A lone phenylalanine sits among leucines, methionines and glutamates on a mostly helical patch of the target, ribonuclease VapC from Gammaproteobacteria. The binder is a nanobody, numbered sequentially along its chain rather than by an antibody scheme.

Target sequence: MGRSEVGLPRFFVDSSVILNLMSADASRAGSAEALIARRPVISVQVLNEVAHVCRDELRMTWSEVGQFLDEVKALCDVVPMTMEAHDLARRIADWHGLSFCDASVAATATIEGCRSLYTEGVHGLILEESLTFRDPFA

Starting nanobody: QVQLVESGGGLVRPGGSLRLSCAASGSTSTFFLMGWYRQAPGKQRELVARIAGESFTIYADSVKGRFTISRDNAKNAVYLQMNSLKPEDTAVYYCNAGPGFDVAGSYWGQGTQVTVSS

Co-folded model of the target and the binder:
Amino acid sequence: MGRSEVGLPRFFVDSSVILNLMSADASRAGSAEALIARRPVISVQVLNEVAHVCRDELRMTWSEVGQFLDEVKALCDVVPMTMEAHDLARRIADWHGLSFCDASVAATATIEGCRSLYTEGVHGLILEESLTFRDPFA
Amino acid sequence: QVQLVESGGGLVRPGGSLRLSCAASGSTSTFFLMGWYRQAPGKQRELVARIAGESFTIYADSVKGRFTISRDNAKNAVYLQMNSLKPEDTAVYYCNAGPGFDVAGSYWGQGTQVTVSS
Repeated sequence: MGRSEVGLPRFFVDSSVILNLMSADASRAGSAEALIARRPVISVQVLNEVAHVCRDELRMTWSEVGQFLDEVKALCDVVPMTMEAHDLARRIADWHGLSFCDASVAATATIEGCRSLYTEGVHGLILEESLTFRDPFA
Repeated sequence: QVQLVESGGGLVRPGGSLRLSCAASGSTSTFFLMGWYRQAPGKQRELVARIAGESFTIYADSVKGRFTISRDNAKNAVYLQMNSLKPEDTAVYYCNAGPGFDVAGSYWGQGTQVTVSS
């Protein structure tokens, strides 16, 4: 058996979790590492957001960004952003008052069948009767 | 086989300076992530500083402005310049290196003692 466990609920992490792998706070970095070790679902949107922050805010070189994202892609189950996810995101943003970017992440997590979305700053919100937001740093 | 060897620890008075060095052997390529952690008696090991790639540095809040991490890829080495040392900096300092952030895939040195005392 080449996988650790079959049948466990899938979960999604957003860019805030990925970026905390770089945190100077050992507790936050450790929490992010523990989640990433469980092979979460992420989308190409998450990769794009991480690339943007690493390059434009953290001033990492493109070589450094590429090496970091290669590690993230190897440890995660990466999925595309779809037109179905876009349409659902507009409804989520409208109904729950989320930013469109946050709603897009949540929409993809919902479509992929995730039961949890790990993100900084939001805990306990339940969307679409199935997706629970969890703040791994609180 | 990869081995990390720390040096440069010792006894120093408060306000003093030390420079830690860590050399990696047994690898033909540089590590993306190198760093320094410390563990004081009775405490968990904690991050001090990391360097990712060639230039991106990360510091614990308690050492910002006093410690500087650097690396020399030609020597496959990482350094920690420690200035304005305080008694709370007393710990065993460990070098860590690896391809990424997966702790299971990284290497650790045996540690070097730093003692800051009057």

Every structure and binding outcome here is predicted, and none is measured. The starting design, which has no reliable placement on the target, serves as the current lead.

## Trial 1: positions 52 and 54

A52->S + E54->D adds a hydroxyl and shortens an acidic side chain in the binder's CDR2, where no contacts can yet be assigned. Predicted binding is reduced. The variant has no dependable pose either, so contacts offer no explanation.

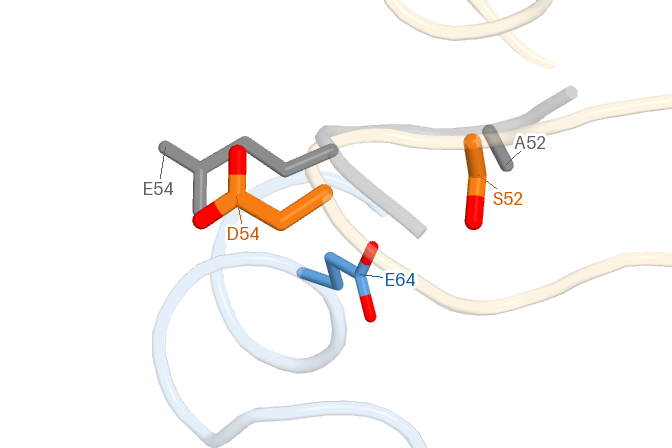
The binder's A52->S + E54->D with target E64, showing old side chains in gray, new ones in orange and target residues in blue. Throughout, dashed lines are the polar contacts of just the one model drawn; the discussion ignores those that don't recur across predictions.

## Trial 2: positions 56 and 101

F56->W + F101->Y enlarges one aromatic residue in CDR2 and another in CDR3, neither with known partners. Computed binding goes down. Both new rings carry a polar group, but their surroundings remain uncertain.

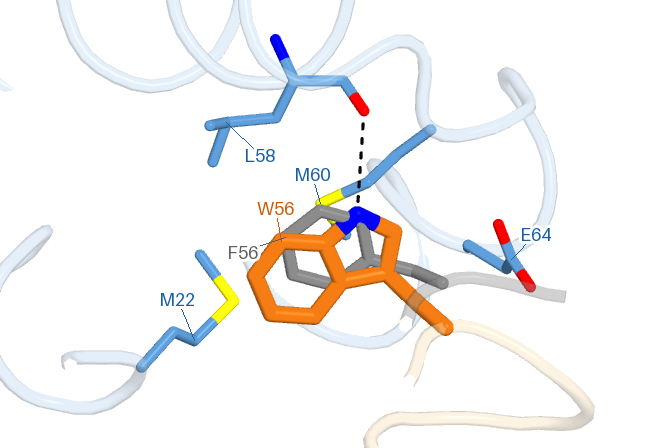
The binder's F56->W with target M22, L58, M60 and E64.

## Trial 3: positions 52, 55 and 103

A52->W + S55->E + V103->P puts a large ring and a negative charge in CDR2 and a rigid proline in CDR3, all at positions without established contacts. The combination is expected to reduce affinity. No trustworthy complex emerges to separate the three effects.

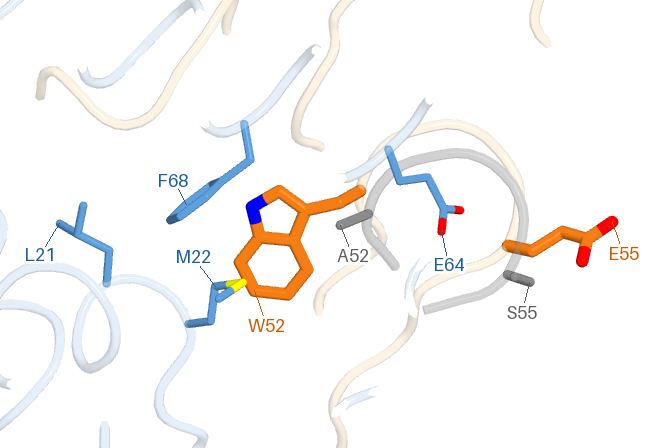
The binder's A52->W + S55->E with target L21, M22, E64 and F68.

## Trial 4: positions 53 and 101

G53->H + F101->V gives a CDR2 glycine a side chain and removes a CDR3 ring, with the old contacts still unknown. The variant is expected to be a weaker binder. Replacing glycine can restrict a turn, though the uncertain pose cannot confirm that here.

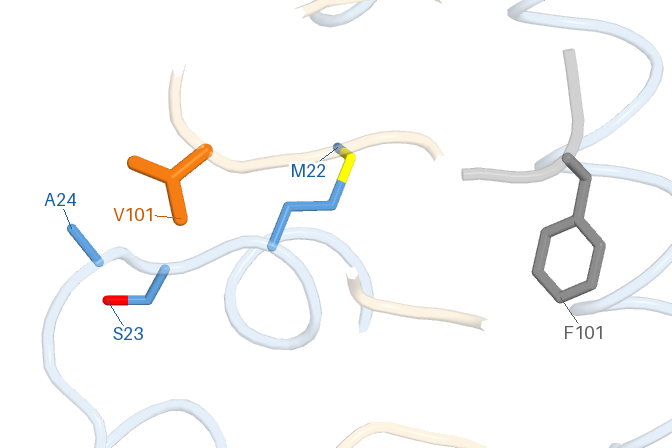
The binder's F101->V with target M22, S23 and A24, the old binder laid onto the new pose.

## Trial 5: positions 53 and 55

G53->L + S55->H adds bulk at two small CDR2 residues that have no defined partners. Predicted binding is reduced, and the nanobody still finds no convincing placement.

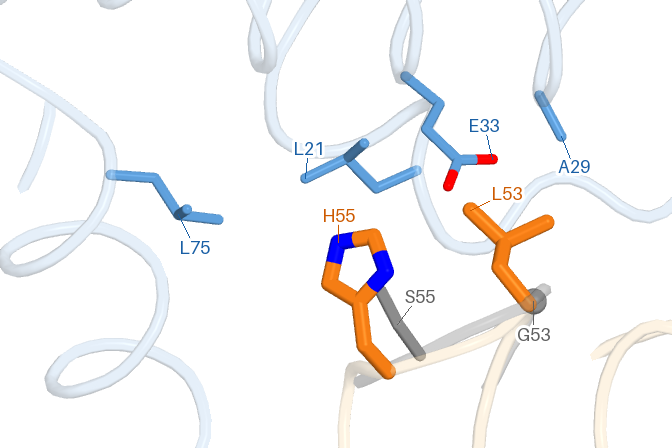
The binder's G53->L + S55->H with target L21, A29, E33 and L75, the old binder laid onto the new pose.

## Trial 6: positions 53 and 103

G53->H + V103->A pairs the CDR2 histidine with a smaller CDR3 residue, again without old contacts to go on. Computed binding goes down and the pose stays unresolved. Every replacement of G53 has accompanied a loss, which may mean the loop needs glycine's flexibility.

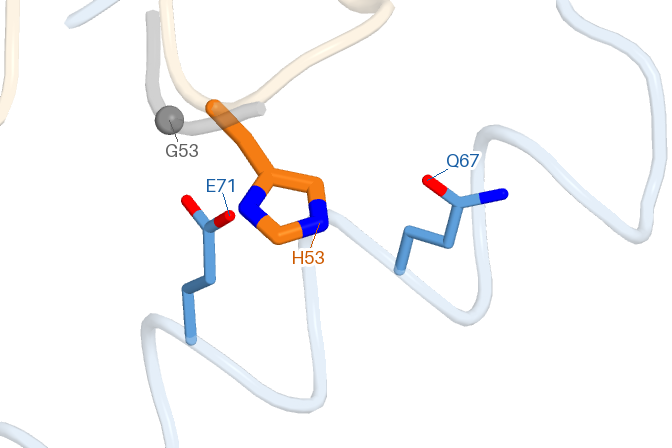
The binder's G53->H with target Q67 and E71, the old binder laid onto the new pose.

## Trial 7: positions 58 and 59

I58->T + Y59->F makes one CDR2 residue more polar and strips the hydroxyl from its neighbor. Neither has assignable contacts. The pair is expected to reduce affinity, with no credible interface to show why. The starting design remains the current lead.

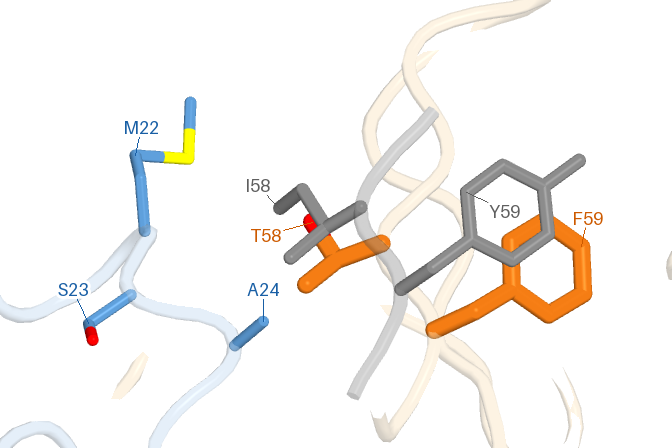
The binder's I58->T + Y59->F with target M22, S23 and A24.

## Trial 8: positions 52, 59 and 103

A52->W + Y59->P + V103->S brings a tryptophan and a proline into CDR2 and a small polar residue into CDR3, replacing residues with no known partners. Predicted binding is improved, and this variant becomes the current lead.

A defined pose now appears. The binder's W52 rests against target M22, P59 just grazes target A24, and S103 makes no consistent contact. A broad ring suits methionine's flexible, nonpolar side chain and may help anchor the loop. However, W52 also featured in the loss in trial 3, so the accompanying changes seem to matter.

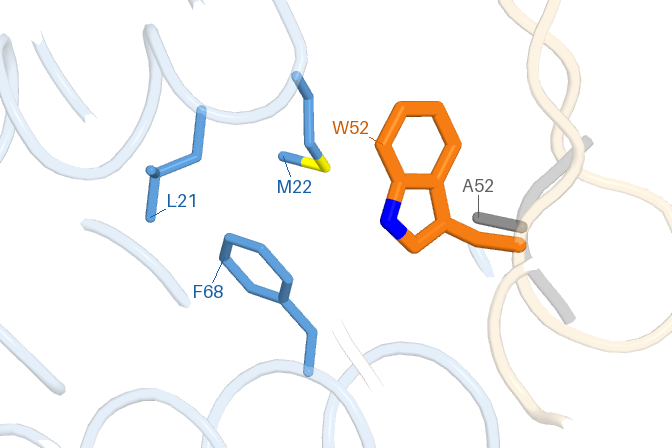
The binder's A52->W with target L21, M22 and F68.

## Trial 9: positions 32 and 102

The changes are F32->Y + D102->L. In CDR1, F32 lies against target E64, Q67 and F68, while D102 in CDR3 touches target L75. Computed binding goes up sharply, and both changes enter the current lead.

L102 keeps the contact with target L75 and adds target E33. Leucine plausibly suits this spot because it covers a hydrophobic neighbor without bringing negative charge near a glutamate. Y32 retains only target Q67. Meanwhile W52 leaves target M22 for E64 and Q67, hydrogen bonding to the E64 backbone, and the binder's F101 loses its packing against target E71. With the interface rearranged, neither change can take sole credit.

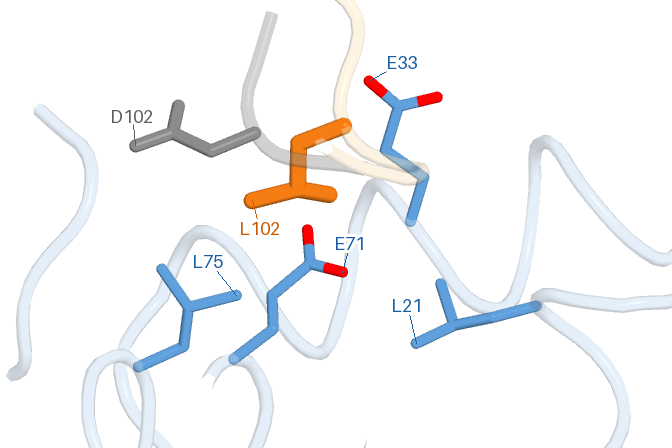
The binder's D102->L with target L21, E33, E71 and L75.

## Trial 10: positions 56 and 101

F56->Y + F101->E alters two rings at the interface. The binder's F56 nestles among target M22, L58 and M60, and F101 against target L21, M22 and F68. Their backbones hydrogen bond to target E64 and E71, respectively. The variant is expected to be a much weaker binder and is set aside.

The defined pose disappears. Glutamate at 101 would put a charge among nonpolar residues and near target E71, a likely penalty. The hydroxyl at 56 may also fit its greasy surroundings poorly.

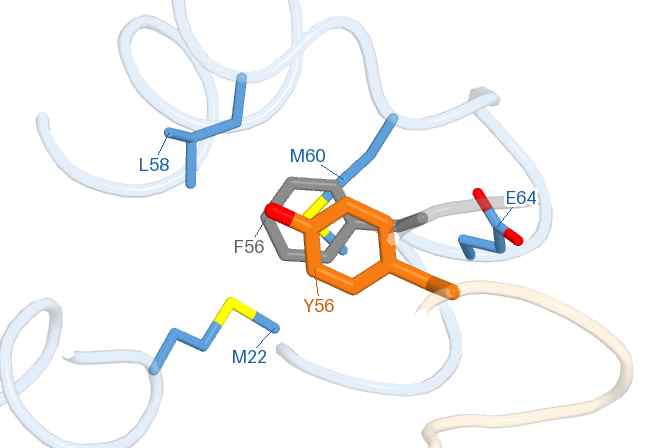
The binder's F56->Y with target M22, L58, M60 and E64.

## Trial 11: positions 32 and 52

Y32->H + W52->Y makes two rings smaller. Y32 touches target Q67, and W52 spans target E64, Q67 and F68 with a hydrogen bond to the E64 backbone. The pair is expected to enhance affinity and is carried into the current lead.

H32 still meets target Q67. Y52 contacts target M60, Q67 and F68, and its hydrogen bond goes to the F68 backbone. Tyrosine, like tryptophan, offers a flat face plus a donor, which probably lets either fit against this helix. The contacts do not reveal which change supplies the gain.

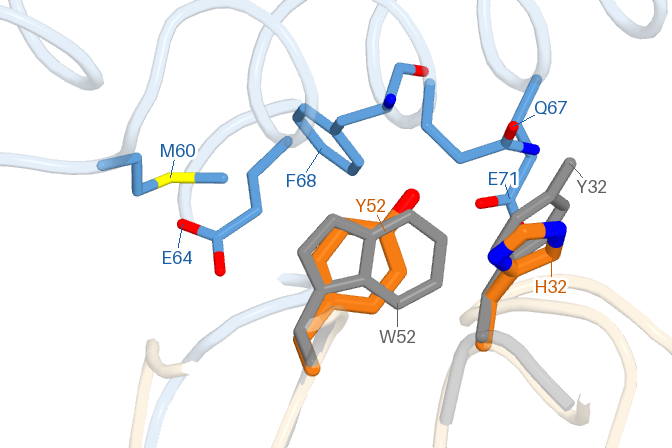
The binder's Y32->H + W52->Y with target M60, E64, Q67, F68 and E71.

## Trial 12: positions 52 and 102

Y52->T + L102->Y removes the ring touching target M60, Q67 and F68, and adds one where leucine meets target E33 and L75. Predicted binding is greatly reduced, so the current lead stands.

The variant cannot be placed with confidence. Threonine is probably too short to replace the ring's packing and backbone hydrogen bond, and tyrosine may crowd the space at 102. Either could account for the loss.

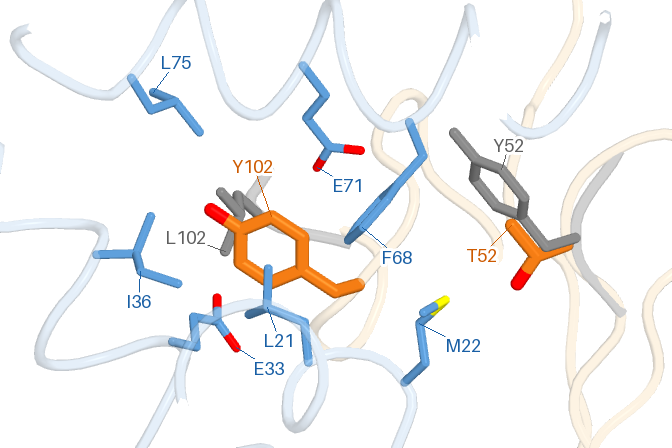
The binder's Y52->T + L102->Y with target L21, M22, E33, I36, F68, E71 and L75, the variant laid onto the earlier design's pose.

## Trial 13: positions 54 and 58

Both changes in E54->T + I58->N fall in CDR2. The backbone of E54 hydrogen bonds to target E64, and I58 leans on target M22 and A24. Computed binding goes down, and neither change is kept.

T54 preserves the backbone bond. N58 still touches target A24 but trades packing against M22 for a hydrogen bond to its backbone. The binder's Y52 shifts from target Q67 to E64, and F56 loses its backbone bond to target E64. The new polar contact apparently fails to repay these losses. A hydrophobic preference at 58 would also fit the threonine result in trial 7.

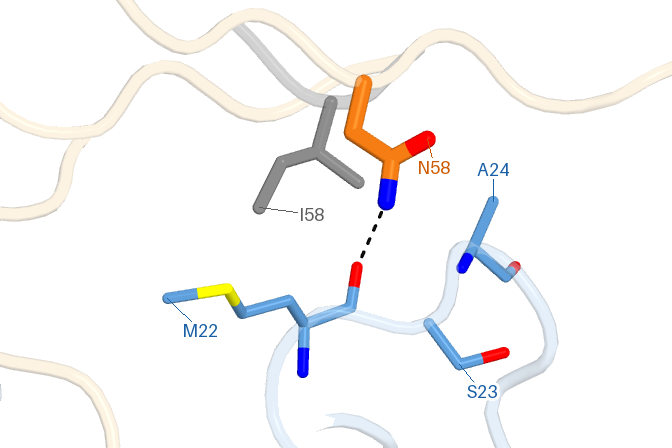
The binder's I58->N with target M22, S23 and A24.

## Trial 14: positions 52 and 105

Y52->W + G105->D restores tryptophan where tyrosine contacts target M60, Q67 and F68, and adds an acid at a CDR3 glycine with no persistent partner. The variant is expected to be a stronger binder and becomes the current lead.

W52 now reaches target M22, E64, Q67 and F68 and hydrogen bonds to the E64 backbone. The binder's F101 gives up target M22 and gains I36, E71 and V72. D105 has no lasting target contact. The gain may come from the two rings covering more nonpolar surface, although D105 could act indirectly through loop shape. Since trial 11 improved with the opposite swap at 52, neither ring is shown to be superior by itself.

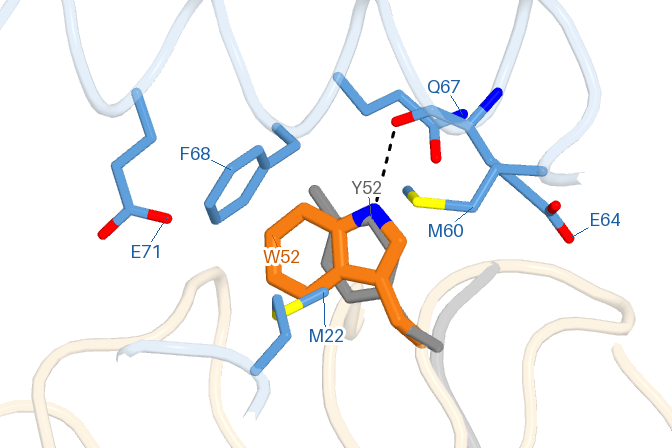
The binder's Y52->W with target M22, M60, E64, Q67, F68 and E71.

## Trial 15: positions 56 and 103

F56->L + S103->G trims a side chain in each of CDR2 and CDR3. F56 contacts target M22, L58 and M60, with its backbone bonded to target E64. S103 by now hydrogen bonds to target E33 through both side chain and backbone. Computed binding goes down steeply, and the pair is dropped.

L56 keeps target M22 and M60 but loses L58 and the E64 bond, while G103 has no stable contact. W52 loses target M22 and its own hydrogen bond, and F101 slips from target I36 back to M22. Both loops seem to lose their hold, probably through a less filled hydrophobic patch and the missing serine bonds.

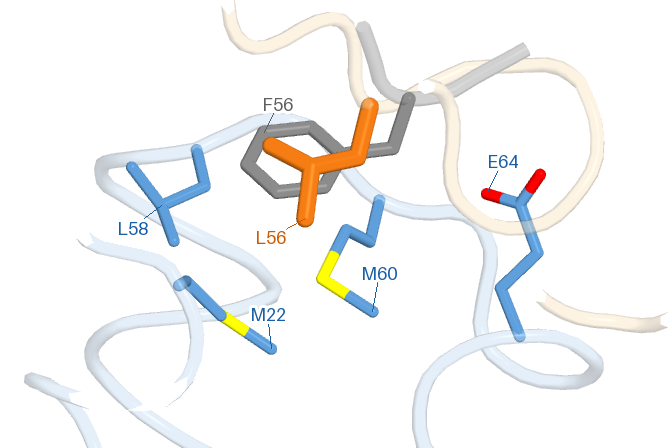
The binder's F56->L with target M22, L58, M60 and E64.

## Trial 16: positions 56 and 59

F56->L + P59->L replaces the ring set among target M22, L58 and M60, along with a proline that only brushes target A24. This is expected to reduce affinity substantially, and the current lead is retained.

No reliable pose survives. A second large loss with L56, this time with S103 intact, casts suspicion on the leucine. Proline may also matter by constraining the backbone.

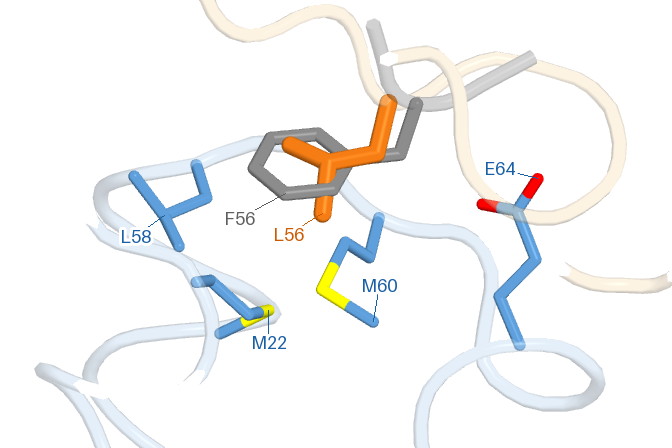
The binder's F56->L with target M22, L58, M60 and E64.

## Trial 17: positions 50 and 56

R50->E + F56->L reverses the charge of a CDR2 residue that hydrogen bonds to the target S23 backbone, and again removes the ring beside target M22, L58 and M60. Predicted binding is much reduced, and the changes are not adopted.

The placement is again uncertain. Glutamate cannot donate a hydrogen bond as arginine does, and it adds negative charge near an acidic site. L56 is common to three large losses, suggesting that phenylalanine matters here, though that change is never tested alone.

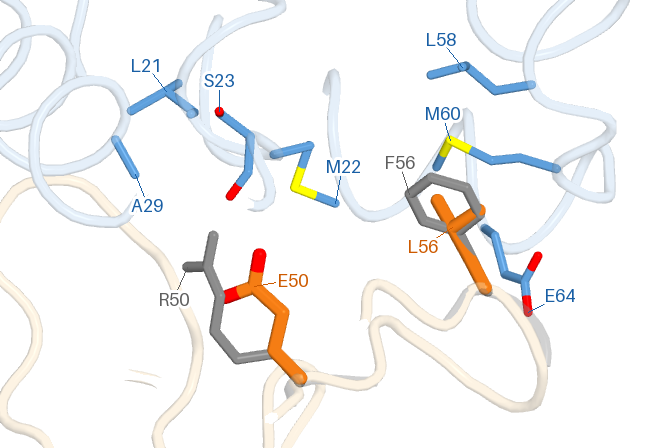
The binder's R50->E + F56->L with target L21, M22, S23, A29, L58, M60 and E64, the variant laid onto the earlier design's pose.

## The resulting design

The best design overall comes from trial 14 and differs from the start by F32->H + A52->W + Y59->P + D102->L + V103->S + G105->D. Its interface is confidently modelled, and it is expected to be a far stronger binder than the starting nanobody.

Final sequence: QVQLVESGGGLVRPGGSLRLSCAASGSTSTFHLMGWYRQAPGKQRELVARIWGESFTIPADSVKGRFTISRDNAKNAVYLQMNSLKPEDTAVYYCNAGPGFLSADSYWGQGTQVTVSS

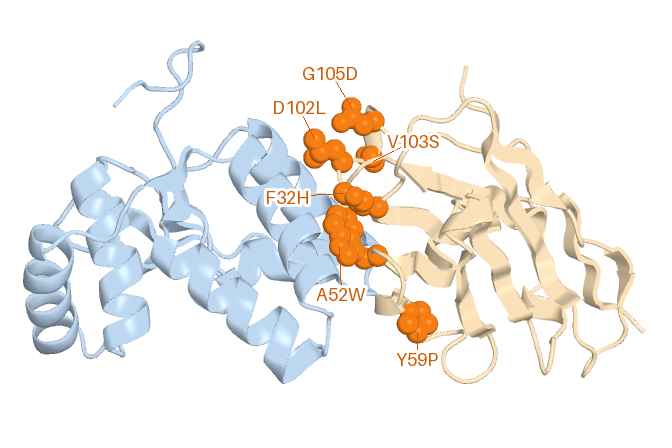
The final complex, with the target in pale blue, the binder in pale orange and side chains that differ from the start as orange spheres.

## What this target wants

The predictions favor three aromatic anchors on the binder. Position 52 suits tryptophan or tyrosine, lying against target Q67 and F68 and donating a hydrogen bond to the helix backbone. Phenylalanine at 56 covers target M22, L58 and M60. Phenylalanine at 101 meets target L21, I36, F68, E71, V72 and L75.

Around these, the favored designs have leucine at 102 beside target L75 and isoleucine at 58 beside target M22 and A24, which framework L47 also touches. Polar contacts complete the interface: binder R50 with the target S23 backbone, S103 with target E33, H32 against target Q67, and the S55 side chain and backbone of residues 54 to 56 with target E64.

The predictions argue against shrinking the anchors, replacing either phenylalanine, making 58 polar, replacing G53, or placing acids at 50, 101 or 102. Because every trial combines changes, these preferences are inferences, best supported where a pattern recurs, as at position 56.